The target is an ArnR1-like winged helix-turn-helix domain-containing protein from Methanosphaera, or possibly one domain of it: MQSTEEIEKDILATLFKHGCIGKHHTPIINLCRNLNQYSCKEIKKGIKALRKQKYINLYKTYHGMDVRIVPSKLQEIKKIIALDQ

The starting design is a minibinder of 70 residues: GEEESEEERRRRRREYYLRMIEYQLSLIEILLEELRKNPGDSEAVRKYTRKIKKNIRELERLIRELEEIQ

Structure prediction before any mutation:
């Protein structure tokens, strides 16, 4: 089982790669599918941690909860991904 | 549901590889900024140039994949 810091970076990288920034957001289930090395429970725990750190927002939609990168945090997130490769 | 046409599938594959290329370029850009901020730090230079080389190898792979879509 990977550490929460590693799972958090993987979540951010996935959101960044798929352009889930600003008005674009994706269902949590898509993250679970994309990052199938983690359980969806682990993904949700990582999402909670990233939200507490203000890196992502959650949105209620007709099909559940969606997530996206907070645009003002994008440069900091790029550094996290790039420097800790 | 309706199956994607071959042309639509190719178009989506091209867009995917273009997005992945843009992602790799974004990482390289950040690493270059960090190199500029840390002049004379030989350990940072060695570390970040190694990472940039990895990103470049992935770019080369992605570009080949993009060229082969046809």
């Amino acid at each position: 089982m990977q550490s929460t810091e590693e799972i958090e970076k993987d979540i951010l990288a996935t959101l960044f790669k798929h352009g889930c920034i600003g008005k674009h957001h994706t269902p949590i289930i898509n993250l679970c599918r994309n990052l199938n090395q983690y359980s969806c429970k682990e993904i949700k725990k990582g999402i909670k941690a990233l939200r507490k750190q203000k890196y992502i927002n959650l949105y209620k939609t007709y099909h559940g909860m969606d997530v996206r990168i907070v645009p003002s945090k994008l440069q900091e997130i790029k550094k996290i991904i790039a420097l800790d490769q | 549901g309706e199956e994607e046409s071959e042309e639509e599938r190719r178009r989506r594959r091209r867009e995917y590889y273009l997005r992945m290329i843009e992602y790799q370029l974004s990482l390289i850009e950040i690493l270059l900024e960090e190199l500029r901020k840390n002049p004379g730090d030989s350990e940072a230079v060695r570390k970040y140039t190694r990472k940039i080389k990895k990103n470049i190898r992935e770019l080369e792979r992605l570009i080949r994949e993009l060229e082969e879509i046809q």

The site on the target combines two helical stretches, one bearing A13, F16, K17 and H18, the other Q75, K78, K79, I81, A82 and L83, with G19, D84 and Q85 in adjoining loops. The binder lays its first helix across this surface through M20, Y23, S26, L27, I30, L31 and E34. On its second helix, Y48 rests against target L83, while K51 and N55 form hydrogen bonds with target Q85. All structures and outcomes here are computed, not measured by experiment.

The first round swaps binder E to N at position 22, Q to H at 24 and I to V at 30. The verdict is essentially unchanged predicted binding, so the starting design stays. Positions 22 and 24 make no lasting contact before or after. Valine, one carbon shorter than isoleucine, still meets target K78, K79 and A82, which suggests that either branched, nonpolar side chain fits. Binder Y23 also picks up target I81.

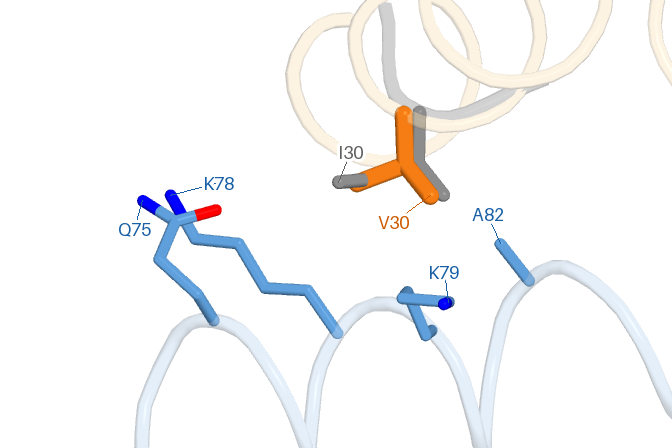
I to V at binder position 30, with the old side chain gray, the new one orange, and target Q75, K78, K79 and A82 blue. The close-ups each come from a single predicted structure, whose polar contacts are dashed; the discussion ignores those that don't recur across predictions.

Swapping Y to E at position 23, S to M at 26, I to S at 30 and L to M at 31 is predicted to strongly disfavor complex formation. The variant has no reliable placement on the target. Binder Y23 had covered target F16 and K17, and I30 had lain against K78, K79 and A82, so polar replacements plausibly remove much of the nonpolar surface that joins the proteins.

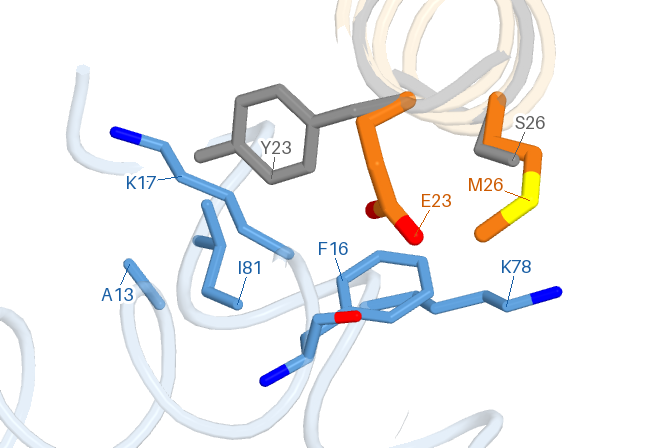
Y to E at 23 and S to M at 26, overlaid on the earlier pose beside target A13, F16, K17, K78 and I81.

With E to A at position 34, R to A at 36 and I to L at 56, the binder's hold is expected to stay about the same, and the swaps are not kept. Alanine only grazes target L83, where glutamate had rested, but binder I30 now reaches that leucine and may compensate. Positions 36 and 56 remain out of steady contact.

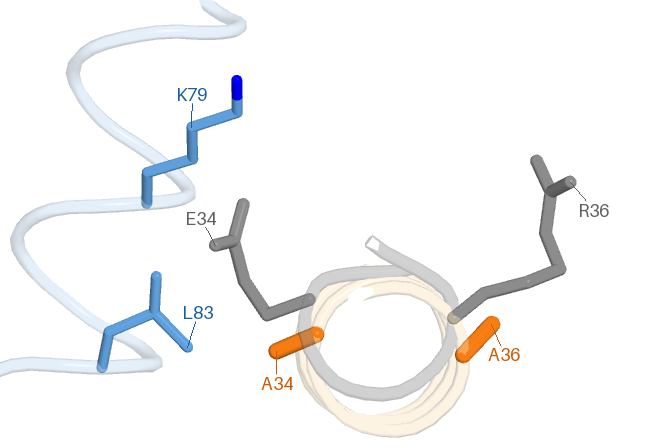
E to A at 34 and R to A at 36, with target K79 and L83.

Next come I to Y at position 30, L to Y at 31 and K to W at 37. It would seem that they leave predicted affinity far lower, with no dependable pose. Removing binder K37 might ease repulsion from target K79, but I30 and L31 both sit against target A82. An alanine lets a helix approach closely, and two aromatic rings may be too bulky there.

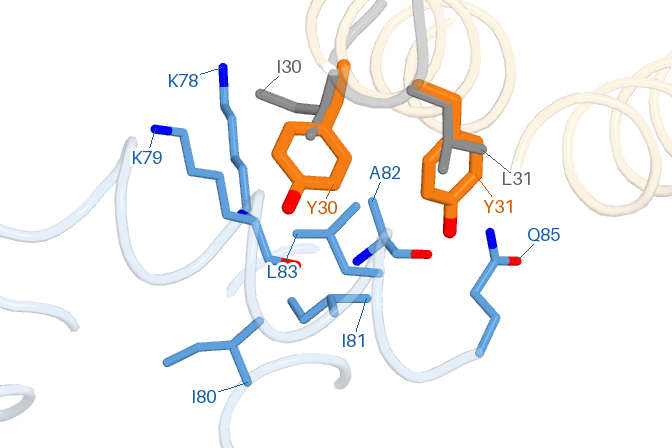
I to Y at 30 and L to Y at 31, overlaid on the earlier pose beside target K78 through L83 and Q85.

The following round tries R to E at position 19, Y to L at 23, L to I at 27 and E to Q at 34. The computed verdict is a loss, and the new contacts are uncertain. Leucine lacks the broad ring that binder Y23 offers target F16 and K17, while isoleucine branches nearer the backbone than L27 and may fit target I81 and A82 less well. Being nonpolar may not be enough.

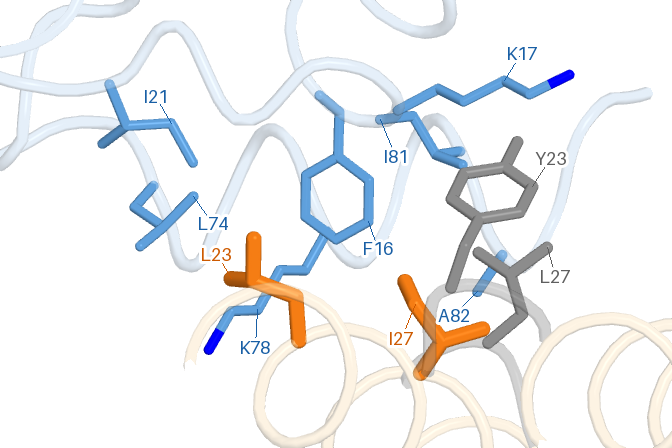
L to I at 27 and Y to L at 23, with target residues including F16, K17, I81 and A82.

The verdict on R to W at position 19, S to I at 26, I to E at 30 and E to V at 34 is sharply reduced predicted binding. No convincing complex emerges. Glutamate at 30 might look suited to target K78 and K79, but the isoleucine it replaces probably uses their hydrocarbon stems, along with A82, and burying a charge there would be costly. Added bulk at 19 and 26 could also contribute.

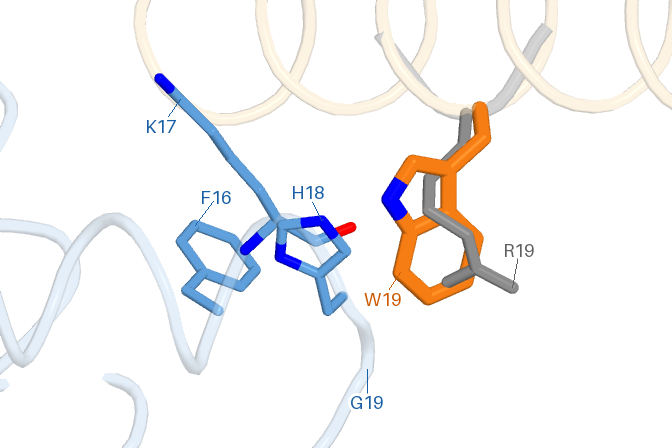
R to W at 19, overlaid on the earlier pose beside target F16, K17, H18 and G19.

Together, R to A at position 19, Y to E at 23 and I to V at 30 likely disfavor complex formation, by a wide margin in the prediction, and leave the pose unresolved. Valine at 30 was tolerated earlier, and binder R19 only brushes target K17, H18 and G19. Suspicion therefore falls on position 23, where a charged group again replaces the ring against target F16.

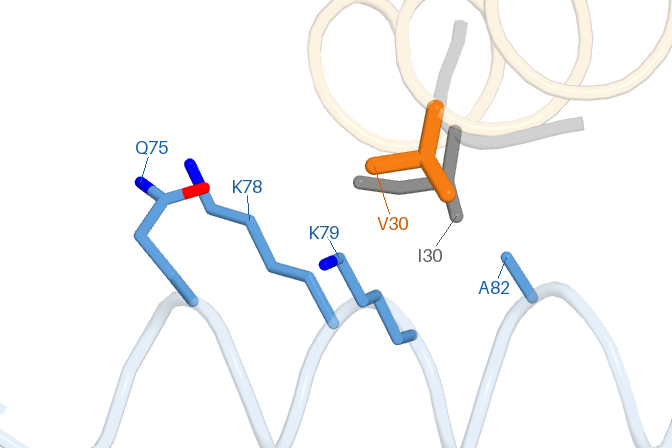
I to V at 30, with target Q75, K78, K79 and A82.

Given R to K at position 19, E to D at 34 and Y to F at 48, the binder's hold is predicted to loosen greatly, with no trustworthy placement. Binder E34 and Y48 both lean on target L83, and the swaps shorten one and take a hydroxyl from the other. The contacts do not explain so large an effect from such conservative changes.

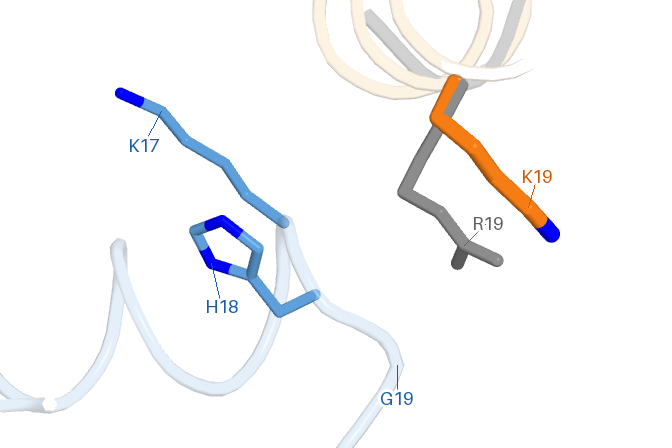
R to K at 19, overlaid on the earlier pose beside target K17, H18 and G19.

It would seem that E to R at position 34, K to L at 37 and N to L at 55 leave modelled affinity much lower. The binder finds no settled position. Leucine's side chain cannot make the hydrogen bond from binder N55 to target Q85, and arginine at 34 may bring positive charge near target K79, but these effects cannot be separated.

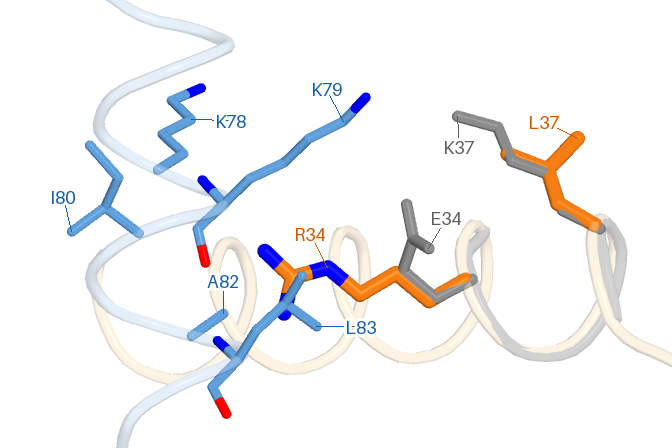
E to R at 34 and K to L at 37, overlaid on the earlier pose beside target K78, K79, I80, A82 and L83.

Now take R to A at position 19, E to N at 22 and I to V at 69. The predicted verdict is a gain, and this becomes the best design so far, carrying all three swaps forward. Arginine had skimmed target K17, H18 and G19, whereas alanine skims only K17, so removing a positive charge near that lysine may help. Positions 22 and 69 make no steady contact. Binder Y23 gains target I81, though it did so in the first round without benefit.

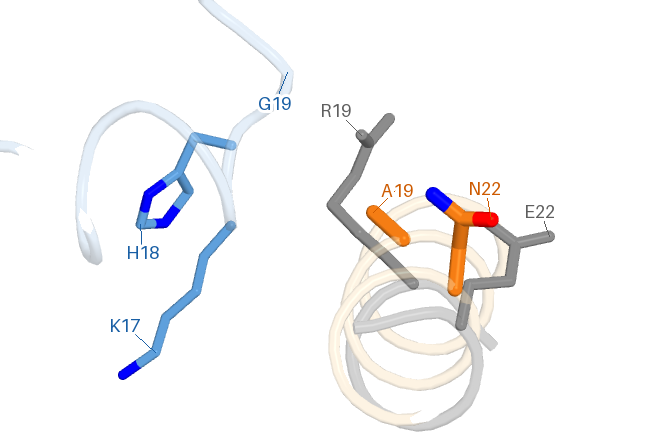
R to A at 19 and E to N at 22, with target K17, H18 and G19.

On this new background, the verdict on Y to L at position 23, S to E at 26, L to I at 27 and K to L at 51 is much weaker predicted binding, without a clear pose. The pair at 23 and 27 has already appeared in a losing variant. In addition, glutamate brings a charge to where binder S26 meets target F16 and K78, and leucine gives up the hydrogen bond from K51 to the backbone of target Q85.

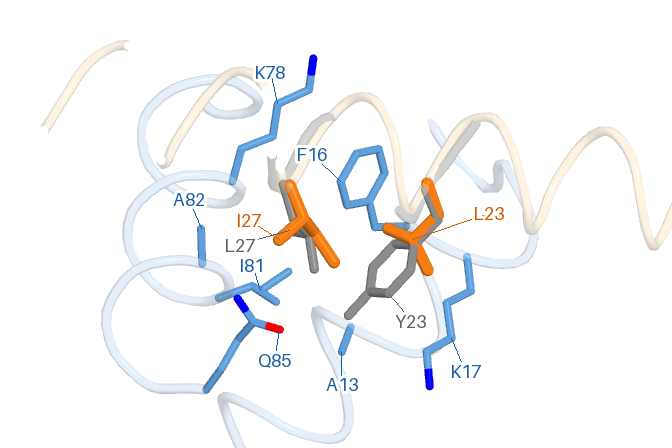
Y to L at 23 and L to I at 27, overlaid on the earlier pose beside target residues including F16, K17, I81 and A82.

Swapping M to A at position 20, I to V at 30, N to H at 55 and R to K at 61 likely leaves modelled complex formation about the same, and nothing is carried forward. Alanine keeps only a trace of methionine's contact with target K17, and histidine loses the hydrogen bond to target Q85. Meanwhile, binder V30 adds target L83 and binder Y16 settles against target H18, perhaps balancing those losses. Position 61 has no steady partner.

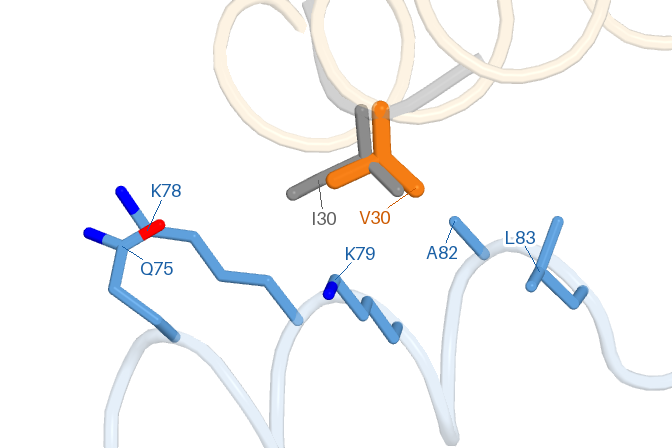
I to V at 30, with target Q75, K78, K79, A82 and L83.

Provided Y to K at position 16, N to H at 55 and Q to N at 70 are present, the binder's hold is expected to tighten, and all three enter the best design so far. Binder position 16 gives up a faint touch on target H18, position 55 loses its bond to target Q85, and M20 eases off target K17. Position 70 stays out of contact. Binder I30 gains target L83, which may help, although similar gains accompanied neutral rounds, so the contacts explain little.

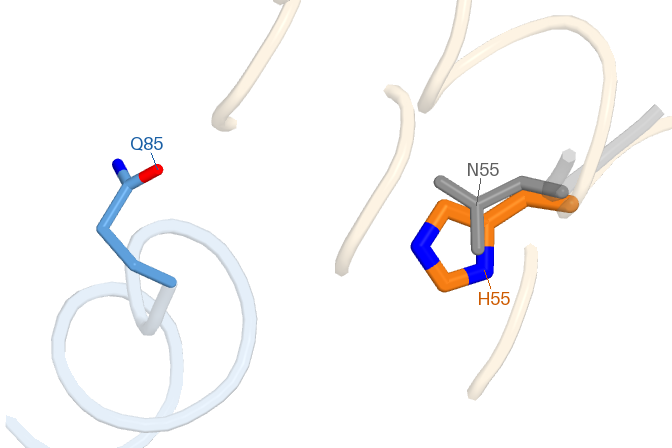
N to H at 55, with target Q85.

The swaps L to F at position 31, E to K at 34, K to Q at 47 and Y to F at 48 would seem to leave predicted affinity far lower. No reliable arrangement is found. As before, a ring at 31 may crowd target A82. Both replaced neighbours of target L83, binder E34 and Y48, could matter too, whereas K47 had only brushed target Q85.

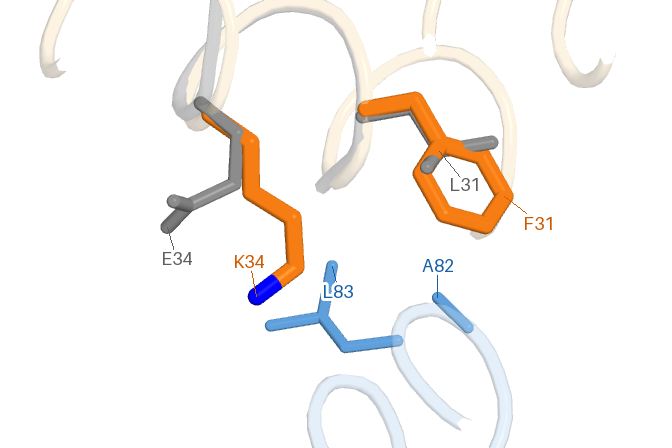
L to F at 31 and E to K at 34, overlaid on the earlier pose beside target A82 and L83.

Another round tries M to Y at position 20, E to F at 34 and K to L at 47. The computed verdict is a loss. Tyrosine improves on methionine's faint contact, lying against target K17 and H18 and hydrogen bonding to the latter. Phenylalanine keeps target L83, while leucine drops the light touch on Q85. However, binder Y23 loses target A13 and I30 loses L83, which suggests that bulk at the edges can disturb the centre even as it adds contacts.

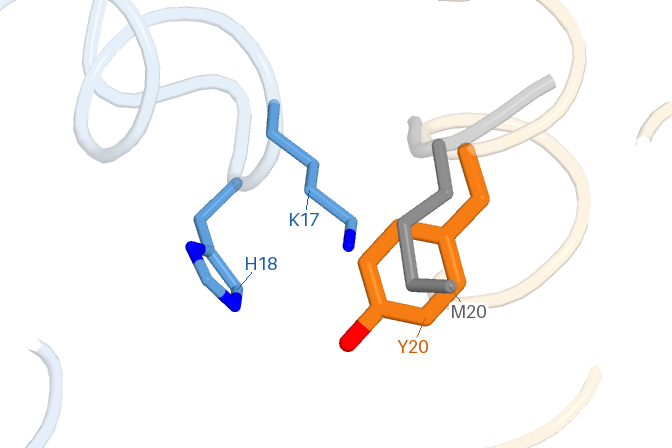
M to Y at 20, with target K17 and H18.

The verdict on L to E at position 27, L to F at 31 and E to D at 34 is greatly reduced predicted binding, in a different pose. These positions leave target I81, A82 and L83. Binder E27 now hydrogen bonds to target T26 and touches target P27 and N30, while binder F31 and D34 meet target H63. A charge at 27 probably suits the original nonpolar patch poorly.

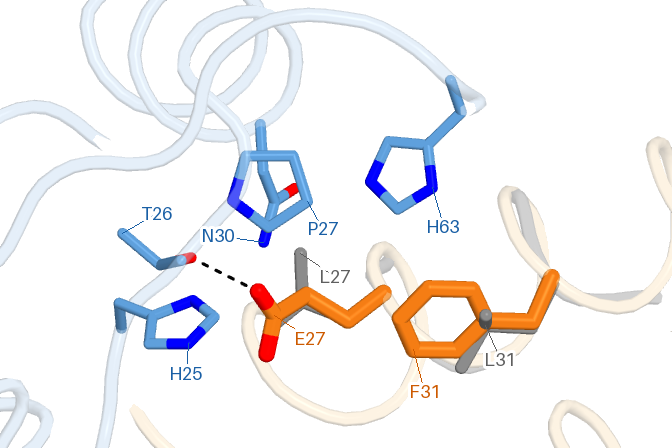
L to E at 27 and L to F at 31, with the old binder overlaid on the new pose beside target H25, T26, P27, N30 and H63.

Swapping L to R at position 27, K to H at 47 and Y to L at 48 is predicted to disfavor complex formation heavily, leaving no credible pose. Arginine puts a charge where leucine had met target I81 and A82, and close to the positive target K78. The loss of binder Y48's ring against target L83 may add to the damage.

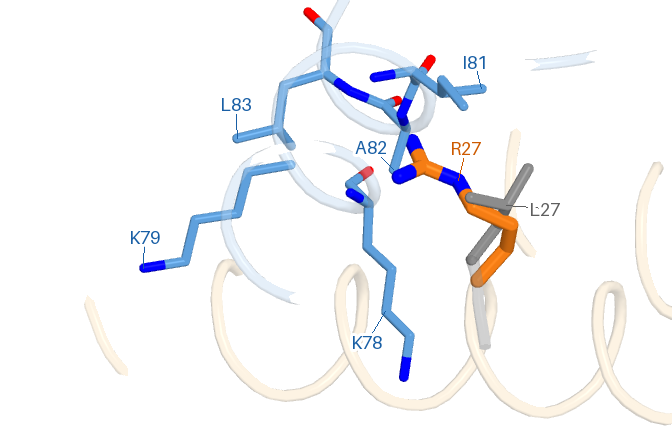
L to R at 27, overlaid on the earlier pose beside target K78, K79, I81, A82 and L83.

With K to N at position 16, N to I at 22, S to M at 26 and L to F at 27, the modelled hold loosens markedly, and the placement becomes uncertain. Positions 16 and 22 had little or no contact. The likelier cause is crowding, since binder S26 already fits against target F16 and K78, L27 fits against target I81 and A82, and both grow larger.

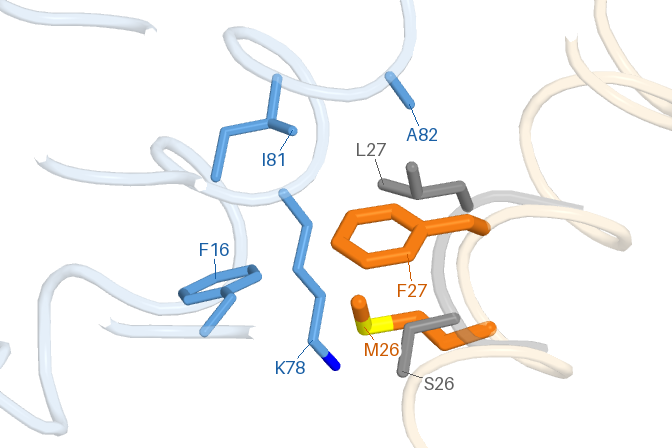
L to F at 27 and S to M at 26, with target F16, K78, I81 and A82.

It would seem that E to R at position 15, M to Q at 20, Q to H at 24 and E to A at 34 leave predicted affinity higher, and all four are kept. Glutamine rests against target K17, which methionine had only grazed, and binder L27 gains target K78. Alanine largely withdraws from target L83, while 15 and 24 make no steady contact. The swaps at 24 and 34 appeared in neutral rounds, hinting at a role for 15 or 20, but none is isolated.

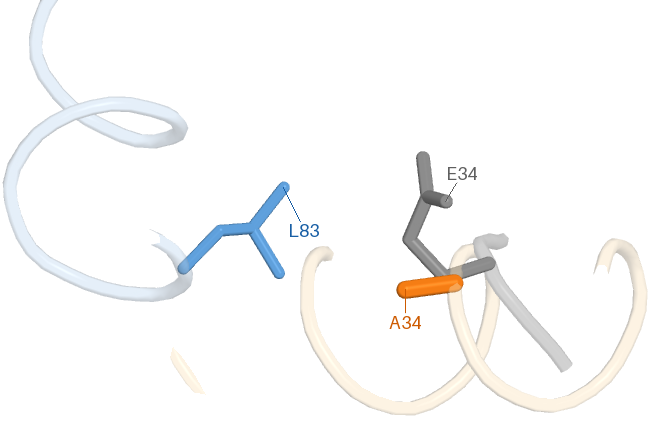
E to A at 34, with target L83.

That variant is the best overall, with a confidently modelled interface and far better predicted binding than the start: GEEESEEERRRRRRRKYLAQINYHLSLIEILLEALRKNPGDSEAVRKYTRKIKKHIRELERLIRELEEVN

It carries the new residues R15, K16, A19, Q20, N22, H24, A34, H55, V69 and N70.

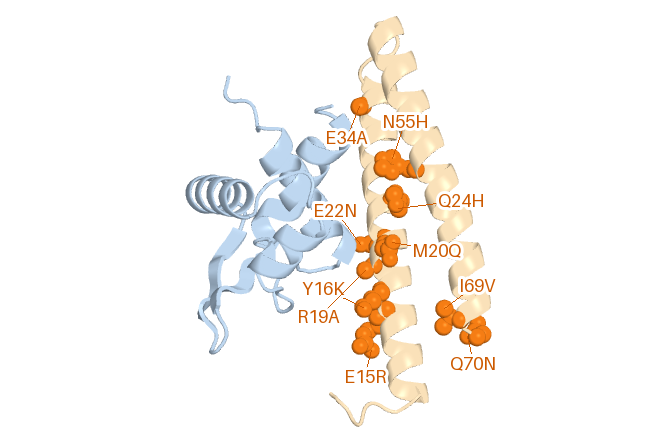
The whole final complex, with the target pale blue, the binder pale orange and side chains that differ from the start as orange spheres.

For this target, the predictions favor a closely fitting, largely nonpolar helix face. Binder position 23 is best served by tyrosine, spanning target A13, F16, K17 and I81, and position 26 by a small serine beside target F16 and K78. Leucine at 27 covers target K78, I81 and A82, isoleucine or valine at 30 covers K78, K79, A82 and L83, and leucine at 31 meets A82. Tyrosine at 48 supports this face against target L83.

Around that core, the favored designs have alanine at binder positions 19 and 34 and glutamine at 20, and they do without the hydrogen bond from 55. The predictions argue against charges at 23, 27 or 30, rings at 27, 30 or 31, larger residues at 26, and replacing Y48. Because the swaps came in groups, each preference is an inference, but together they favor preserving the central side chains and adjusting their surroundings.